Editing a minibinder against a bacterial universal stress protein

The target is a bacterial universal stress protein, with this sequence: MTYQHLLVPTDGSDLSGKAVDQAVALARQLGARLRILHVQSNFPVSLVGVGELVDTSAIEALMEAARTQTEQILAAARQVAEAGGVPVEVVKRLSSQPAEAIVEEARSQGCDLIVMASHGRRGLEGLLLGSETQRVLTQSPCPVLVVR

The starting binder has this sequence: SRIDDLLRPIRKLLEEGNHPILQVLVNPKGGGKEPEEVLYSPELDPKAIEESGLSREERIERFLRKAKKYLDAFEKANQ

A model of the two together, with the target as the first chain:
């Protein structure tokens, strides 16, 4: 039995794009299929301070921008996998907890390897691993390949 | 074995100059603990770089040996 179902989280950053590239190359050699996941933030509404009014049009604009960005991220990643000749499914999940969503996706979909970037969009120079990647490593139901 | 089937294409990628940074994984029991070990890719291993004299091929072999050890531990802990 070989590794057959790779999960690749992506946030659209250059580094996560490297993770997608490496996952495609690996899946091709393994004969595996690829699942590319973007965790889109759900924007919880909170009321603070004086004037606890929530501007619903601002929230709607943020949600629309996030949806559009998610579509662009997943379309680009799909194209890379298809160009590499790898069977691919792209998936969006809404969550405020990306590491937990990644772990649950791997578990629920039977992924047997996660390939992910060492940092997200706001990587800190000098750190080996970003906080979301560390959380995935501690919770993952399968091995994790980290791309830097 | 399943691990060897994974490590074979990884070796090929490393030999071809593709640089996956395999940080396999390394909390064999999970449960919110810090990873026990972080494996550096052959290109970034500070001990191999500092000690100089290891060829790139030797660094690849060292990396794959460590990766196999930790993948074995991971699979055992998750049985």
């Amino acid at each position: 039995m070989t590794y057959q179902h790779l999960l690749v989280p992506t946030d659209g950053s250059d580094l996560s794009g490297k993770a997608v590239d490496q996952a495609v190359a690996l899946a091709r050699q393994l004969g595996a299929r690829l699942r590319i996941l973007h965790v889109q933030s759900n924007f919880p509404v909170s009321l603070v301070g004086v004037g606890e009014l929530v501007d619903t049009s601002a929230i709607e604009a943020l949600m629309e921008a996030a949806r559009t960005q998610t579509e662009q991220i997943l379309a680009a990643a799909r194209q890379v996998a298809e160009a590499g000749g790898v069977p691919v499914e792209v998936v969006k999940r809404l969550s405020s907890q990306p590491a937990e969503a990644i772990v649950e996706e791997a578990r629920s979909q039977g992924c047997d390897l996660i390939v992910m970037a060492s940092h997200g969009r706001r990587g800190l120079e000098g750190l080996l691993l970003g906080s979301e990647t560390q959380r995935v490593l501690t919770q993952s139901p399968c091995p994790v390949l980290v791309v830097r | 074995s399943r691990i060897d089937d994974l490590l074979r294409p990884i070796r090929k990628l490393l030999e071809e100059g593709n640089h996956p940074i395999l940080q396999v994984l390394v909390n064999p029991k999970g449960g919110g603990k810090e990873p026990e070990e972080v494996l550096y890719s052959p290109e970034l291993d500070p001990k191999a770089i500092e000690e100089s004299g290891l060829s790139r091929e030797e660094r690849i072999e060292r990396f794959l040996r460590k990766a196999k050890k930790y993948l074995d531990a991971f699979e055992k802990a998750n049985q």

All structures and binding effects described here are computed predictions, not measurements.

Following N18L and F74L, the binder is predicted to bind much more weakly. The model finds no reliable placement for it, so only the old contacts can guide us. Binder N18 grazes target Q22, while F74, in the second helix, rests against target C142 and P143. Aromatic rings stack well on proline, which leucine may not replicate, but either edit could be responsible. The starting design remains the baseline.

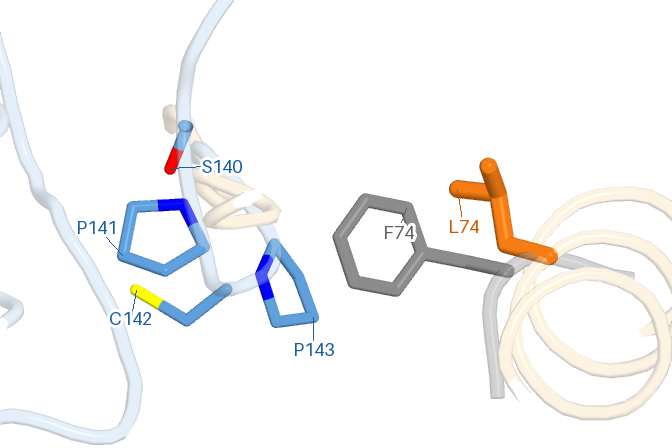
F74L is overlaid on the earlier pose near target C142 and P143, with the old side chain gray, the new one orange and target residues blue. Only one of the repeated predictions is pictured each time, with dashes for its possible hydrogen bonds; some don't hold up in repeat predictions, and the text doesn't count them.

R2F, L6K and P9V in the binder's first helix are expected to lower affinity sharply, and are discarded. Originally R2 meets target M1 and Y3, L6 meets Y3 and L26, and P9 meets L26 and Q29. The candidate has no dependable pose. Putting charged lysine on a greasy patch is one plausible cost.

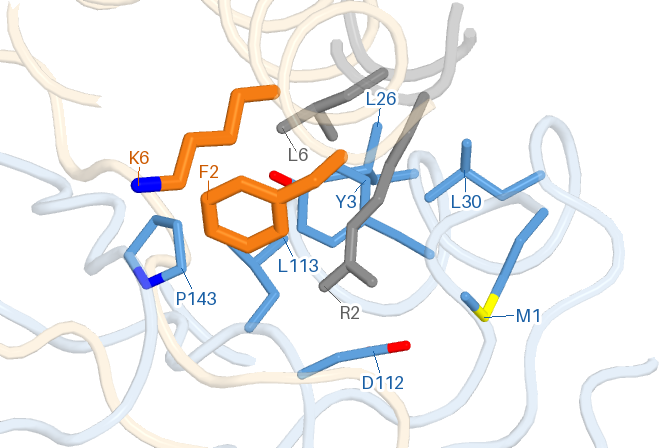
L6K and R2F are overlaid on the earlier pose near target M1, Y3 and L26.

On this prediction, R2L and Q23L would make binding far weaker. They replace the arginine lying against target M1 and Y3 and a first-strand glutamine that skims target L137 and V144. With no credible pose to inspect, the cause is unclear, and the baseline stands.

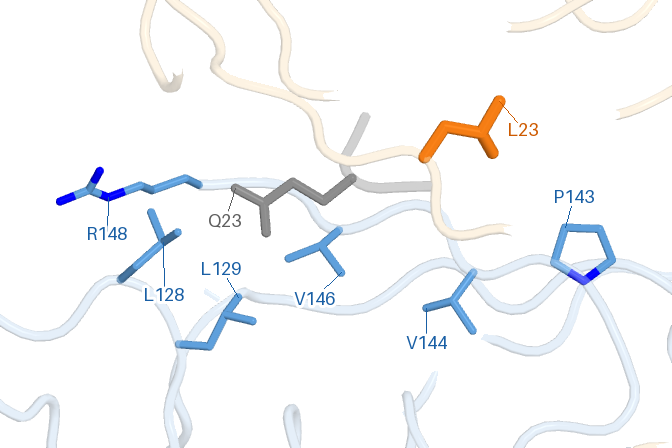
Q23L is shown with target P143, V144 and V146.

Predicted affinity following L13V and N27Y turns out much lower, again without a trustworthy pose, and neither edit is kept. Neither binder L13, in the first helix, nor N27, in a loop, consistently touches the target, so contacts do not explain this. Valine's poor fit to helices might contribute.

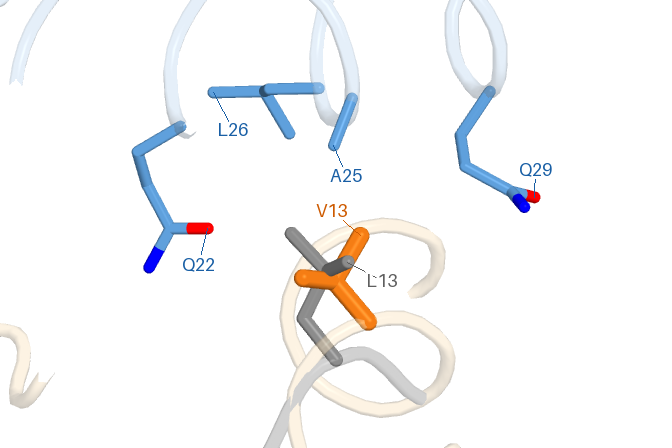
L13V is shown with target Q22, A25, L26 and Q29.

Following I21E, K33V and Y40R, the binder is modelled to bind far more weakly, and the baseline stays. The candidate cannot be placed with confidence. In the baseline, I21 pairs its backbone with target V146 and leans on V146 and R148, Y40 covers target L128, and K33 has no regular partner. Introducing charge at two hydrophobic contacts may be the trouble.

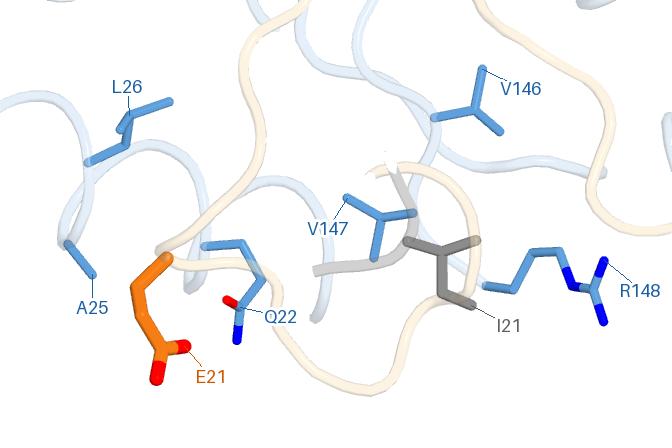
I21E is overlaid on the earlier pose near target V146, V147 and R148.

L6E and K33N in the binder are expected to reduce affinity greatly, leave no convincing pose, and are dropped. Since K33 makes no lasting target contact, suspicion falls on losing L6 from target Y3 and L26. Both charges have now fared badly at position 6, suggesting a need for a nonpolar side chain, although neither was tried alone.

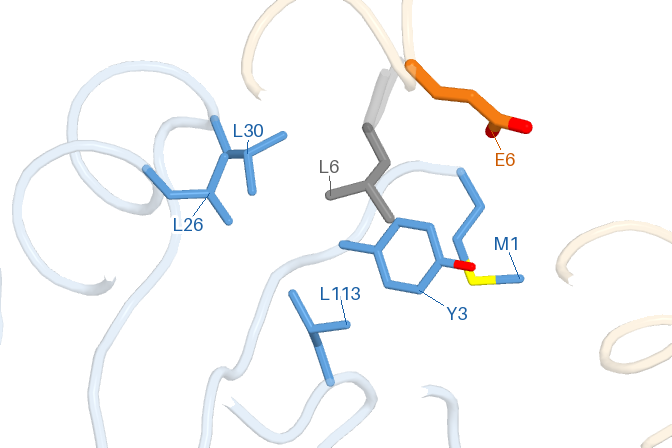
L6E is overlaid on the earlier pose near target Y3, L26 and L30.

On this prediction, D5R and Y40H would make binding little different. Binder D5 brushes target L30, and arginine brushes T2 as well. The smaller, more polar H40 only grazes target L128, while binder R2 gains a salt bridge to target D112. These changes may offset each other, and the baseline is retained.

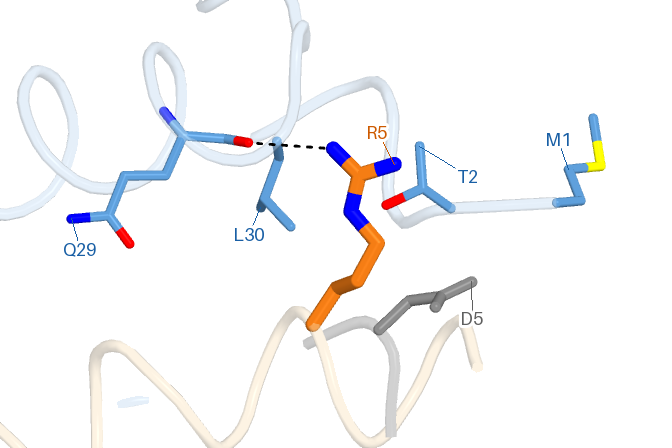
D5R is shown with target T2 and L30.

Computed affinity following R2K and L22D turns out about unchanged, so neither is adopted here. Binder K2 keeps target M1 and Y3 and adds T2. Position 22, in the first strand, leaves target L145 for R148, a reasonable neighbor for aspartate. Binder I21 loses its backbone bond to target V146 but reaches Q22, and binder L25 gains target L129 and V146, possibly compensating.

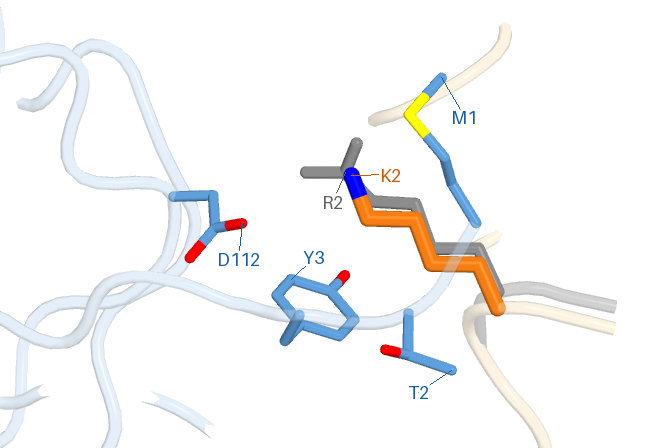
R2K is shown with target M1, T2, Y3 and D112.

Following L13M and Q23A, the binder is predicted to bind much more strongly. Where L13 had no stable contact, flexible methionine reaches target Q22 and L145. Binder A23 settles against target L137 and forms a backbone hydrogen bond with V144, both of which glutamine only skimmed. Binder I21 also gains target L129. Better strand pairing and added hydrophobic contact probably both help, though their shares cannot be separated. This candidate becomes the baseline.

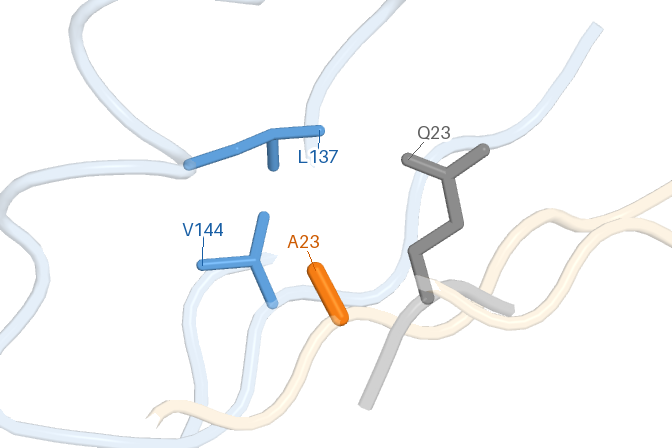
Q23A is shown near target L137 and V144, with the old binder overlaid on the new pose.

L25I and L71M in the binder are expected to lower affinity, and are set aside. Loop residue L25 lies along target L137, T138 and Q139, whereas isoleucine, which branches closer to the backbone, holds none of them. Binder M71 keeps target P143 and adds Y3, and P35 gains T138. However, binder I21 loses target L129 and V146 packing, and F74 loses P141. The losses seem to outweigh the gains.

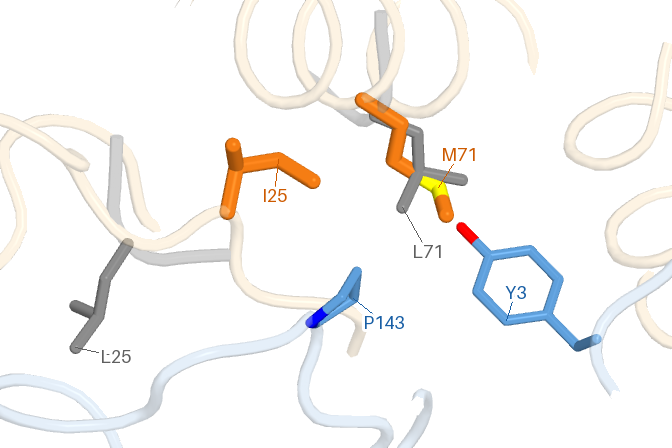
L25I and L71M are shown near target Y3 and P143, with the old binder overlaid on the new pose.

On this prediction, M13Y and F74V would make binding much weaker. Binder Y13 keeps target Q22 but loses L145, and V74 gives up phenylalanine's hold on target P141, C142 and P143. Valine is probably too short to reach that loop. Both edits remove hydrophobic contact, and the baseline stays.

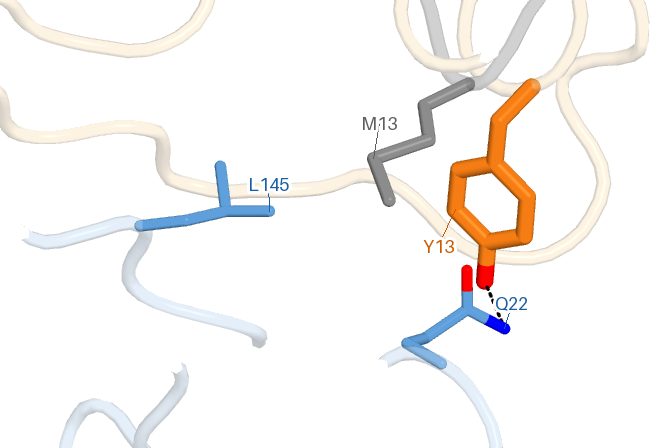
M13Y is shown with target Q22 and L145.

Predicted affinity following R2K, P9A and H19A turns out higher, and all three enter the baseline. Binder K2 retains target T2 but releases M1 and Y3. Position 9 moves from target L26 to Q29 and L30, and binder K12 also reaches Q29. Where H19 grazed target V146 and R148, A19 hydrogen-bonds to R148 through its backbone. That bond and a helix freed of proline may outweigh binder I21 again losing its packing against target L129 and V146.

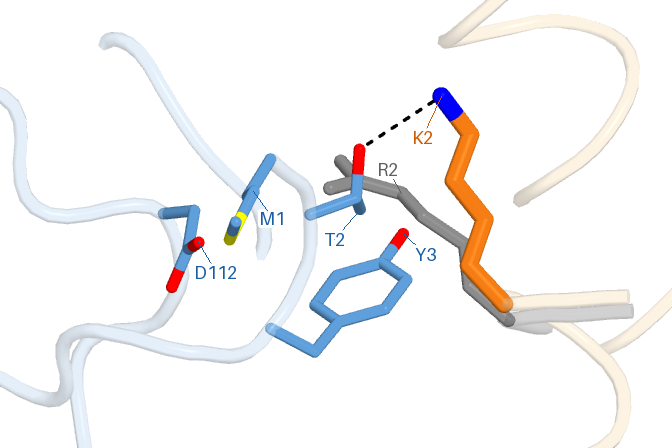
R2K is shown with target M1, T2, Y3 and D112.

Following P20L and L25P, the binder is modelled to bind more strongly, in a shifted pose. Binder L20 extends proline's contact with target L145 to V147, and position 25 moves from target T138 to C142 and P143. Binder A19 trades its earlier bond to target R148 for one between the two backbones. Binder I21 regains target L129 and V146 while leaving R148, and K12 leaves Q29. Leucine, which has the backbone NH that proline lacks, plausibly suits the strand, while proline may suit the loop beyond it. Both edits join the baseline.

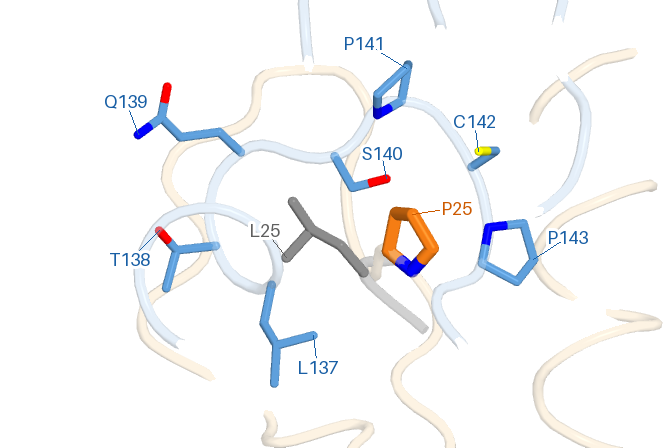
L25P is shown with target T138, C142 and P143.

K2R and P35L in the binder are expected to leave affinity essentially intact. Where K2 touches target T2, arginine touches M1 and hydrogen-bonds to the backbone of T2, Y3 and L30. Binder E75 also bonds to target T2, while position 35 stays disengaged. Polar bonds near an exposed chain end compete with water, perhaps explaining the small return. The baseline is unchanged.

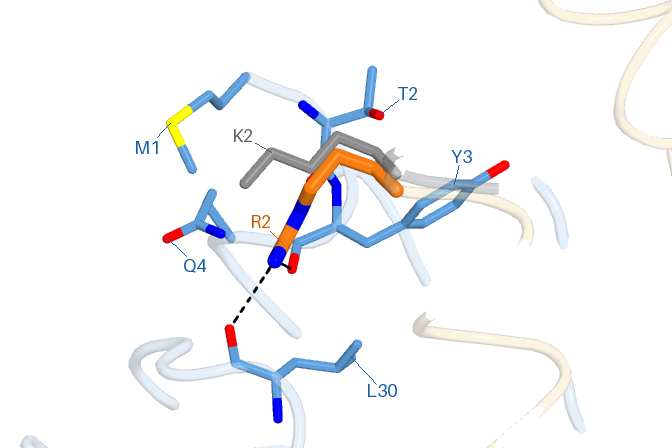
K2R is shown with target M1, T2, Y3 and L30.

On this prediction, A23F and P25I would make binding weaker, so neither is kept. Binder F23 preserves the target L137 contact and the V144 backbone bond, so strand pairing there does not require a small residue. Binder I25 abandons target C142 and P143 for T138, and I21 loses its packing against V146. Losing proline's fit is a plausible cause, though phenylalanine's bulk may contribute.

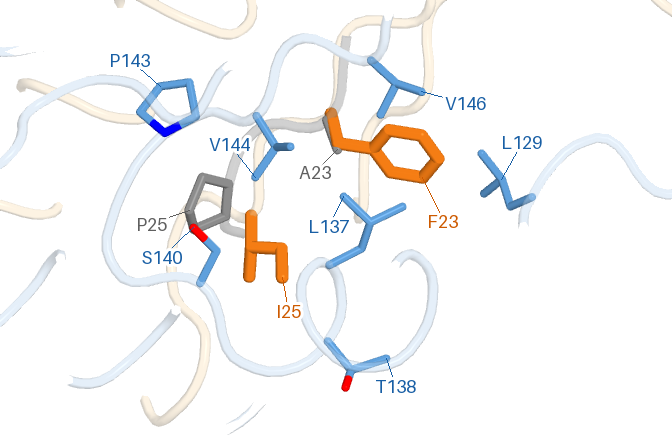
A23F and P25I are shown with target L137, T138, P143 and V144.

Computed affinity following K2R, P35L and D72E turns out about the same, and the baseline holds. Binder R2 again exchanges packing on target T2 for M1 and backbone bonds to T2, Y3 and L30. Positions 35 and 72 make no sustained contact before or after. Comparison with the earlier K2R and P35L candidate suggests that D72E matters little.

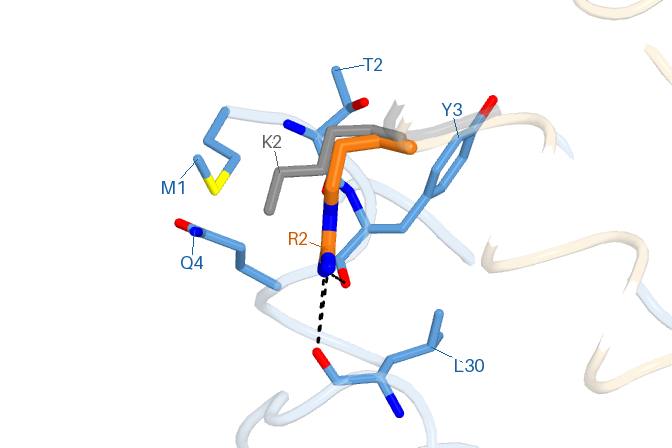
K2R is shown with target M1, T2, Y3 and L30.

Following the loop edits E36R and E43A, the binder is predicted to bind about as strongly as before. Unlike glutamate, binder R36 reaches the target, lying against T138 and Q139 and hydrogen-bonding to the backbone of L137, T138 and S140. Position 43 remains uninvolved. The cost of immobilizing a long, well-hydrated side chain may cancel the gain, and neither edit is carried forward.

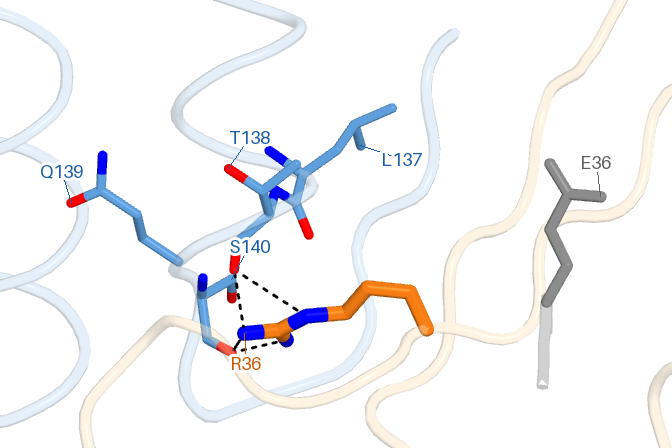
E36R is shown near target L137 through S140, with the old binder overlaid on the new pose.

M13F and L71V in the binder are expected to lower affinity, and the baseline stays. Binder F13 keeps target Q22 but swaps L145 for V147, and the shorter V71 leaves target P143 for Y3, which binder E75 also touches. Packing is lost between binder L20, I21 and L44 and target V147, V146 and L128, respectively. Like tyrosine, phenylalanine misses L145, suggesting that rigid rings fit here less well than methionine.

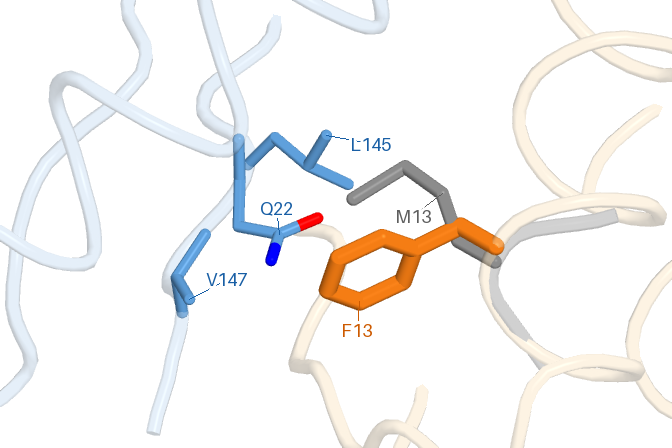
M13F is shown with target Q22, L145 and V147.

On this prediction, A9G and Y40L would make binding much the same. Binder G9 replaces alanine's packing against target Q29 with a backbone hydrogen bond, L40 only grazes target L128, and binder I10 gains target L145. These look like offsetting changes, and neither edit is adopted.

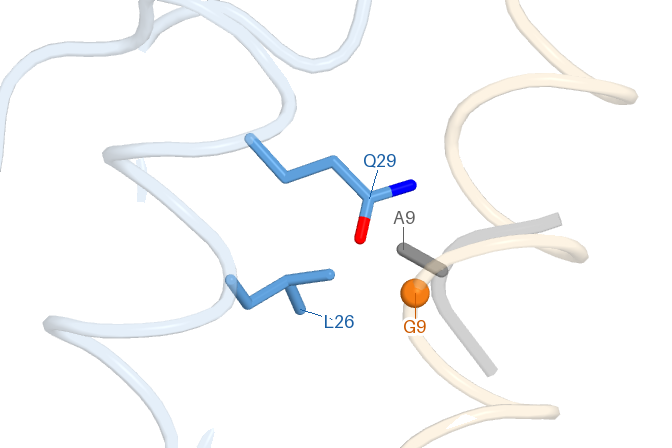
A9G is shown with target L26 and Q29.

The best design overall is therefore the candidate that introduced P20L and L25P. It carries R2K, P9A, L13M, H19A, P20L, Q23A and L25P, has a confidently modelled interface, and is predicted to bind far more strongly than the starting binder.

Its sequence is: SKIDDLLRAIRKMLEEGNALILAVPVNPKGGGKEPEEVLYSPELDPKAIEESGLSREERIERFLRKAKKYLDAFEKANQ

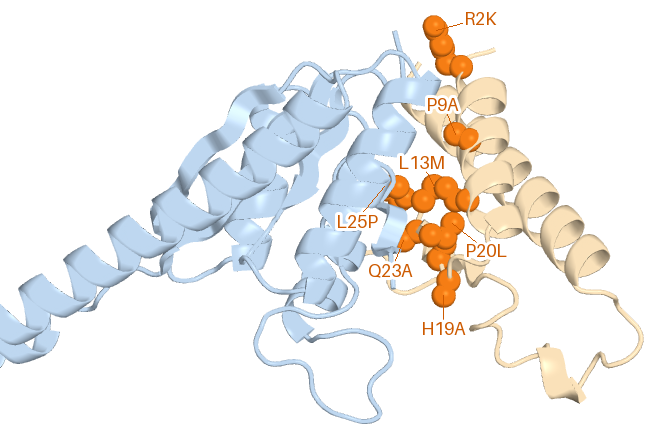
The final complex is shown with the target pale blue, the binder pale orange and side chains that differ from the start as orange spheres.

The predictions favor a binder that pairs with the target's final strand, with the backbones of binder A19, I21 and A23 bonding to target R148, V146 and V144. They favor nonpolar side chains around that pairing: binder L20 and L22 on target L145, I21 on L128, L129 and V146, A23 on L137, and flexible M13 reaching Q22 and L145. Target P143 is best served by binder P25, leucine at 71 and an aromatic ring at 74, while hydrophobic binder L6 covers target Y3 and L30.

The predictions disfavor charge at binder positions 6 and 21, valine or aromatic rings at 13, isoleucine at 25, and smaller side chains at 71 or 74, although each was tried only alongside other edits. Extra peripheral hydrogen bonds from arginine at 2 or 36 bring no clear predicted benefit, so the pattern favored is paired backbones surrounded by well-fitted hydrophobic side chains.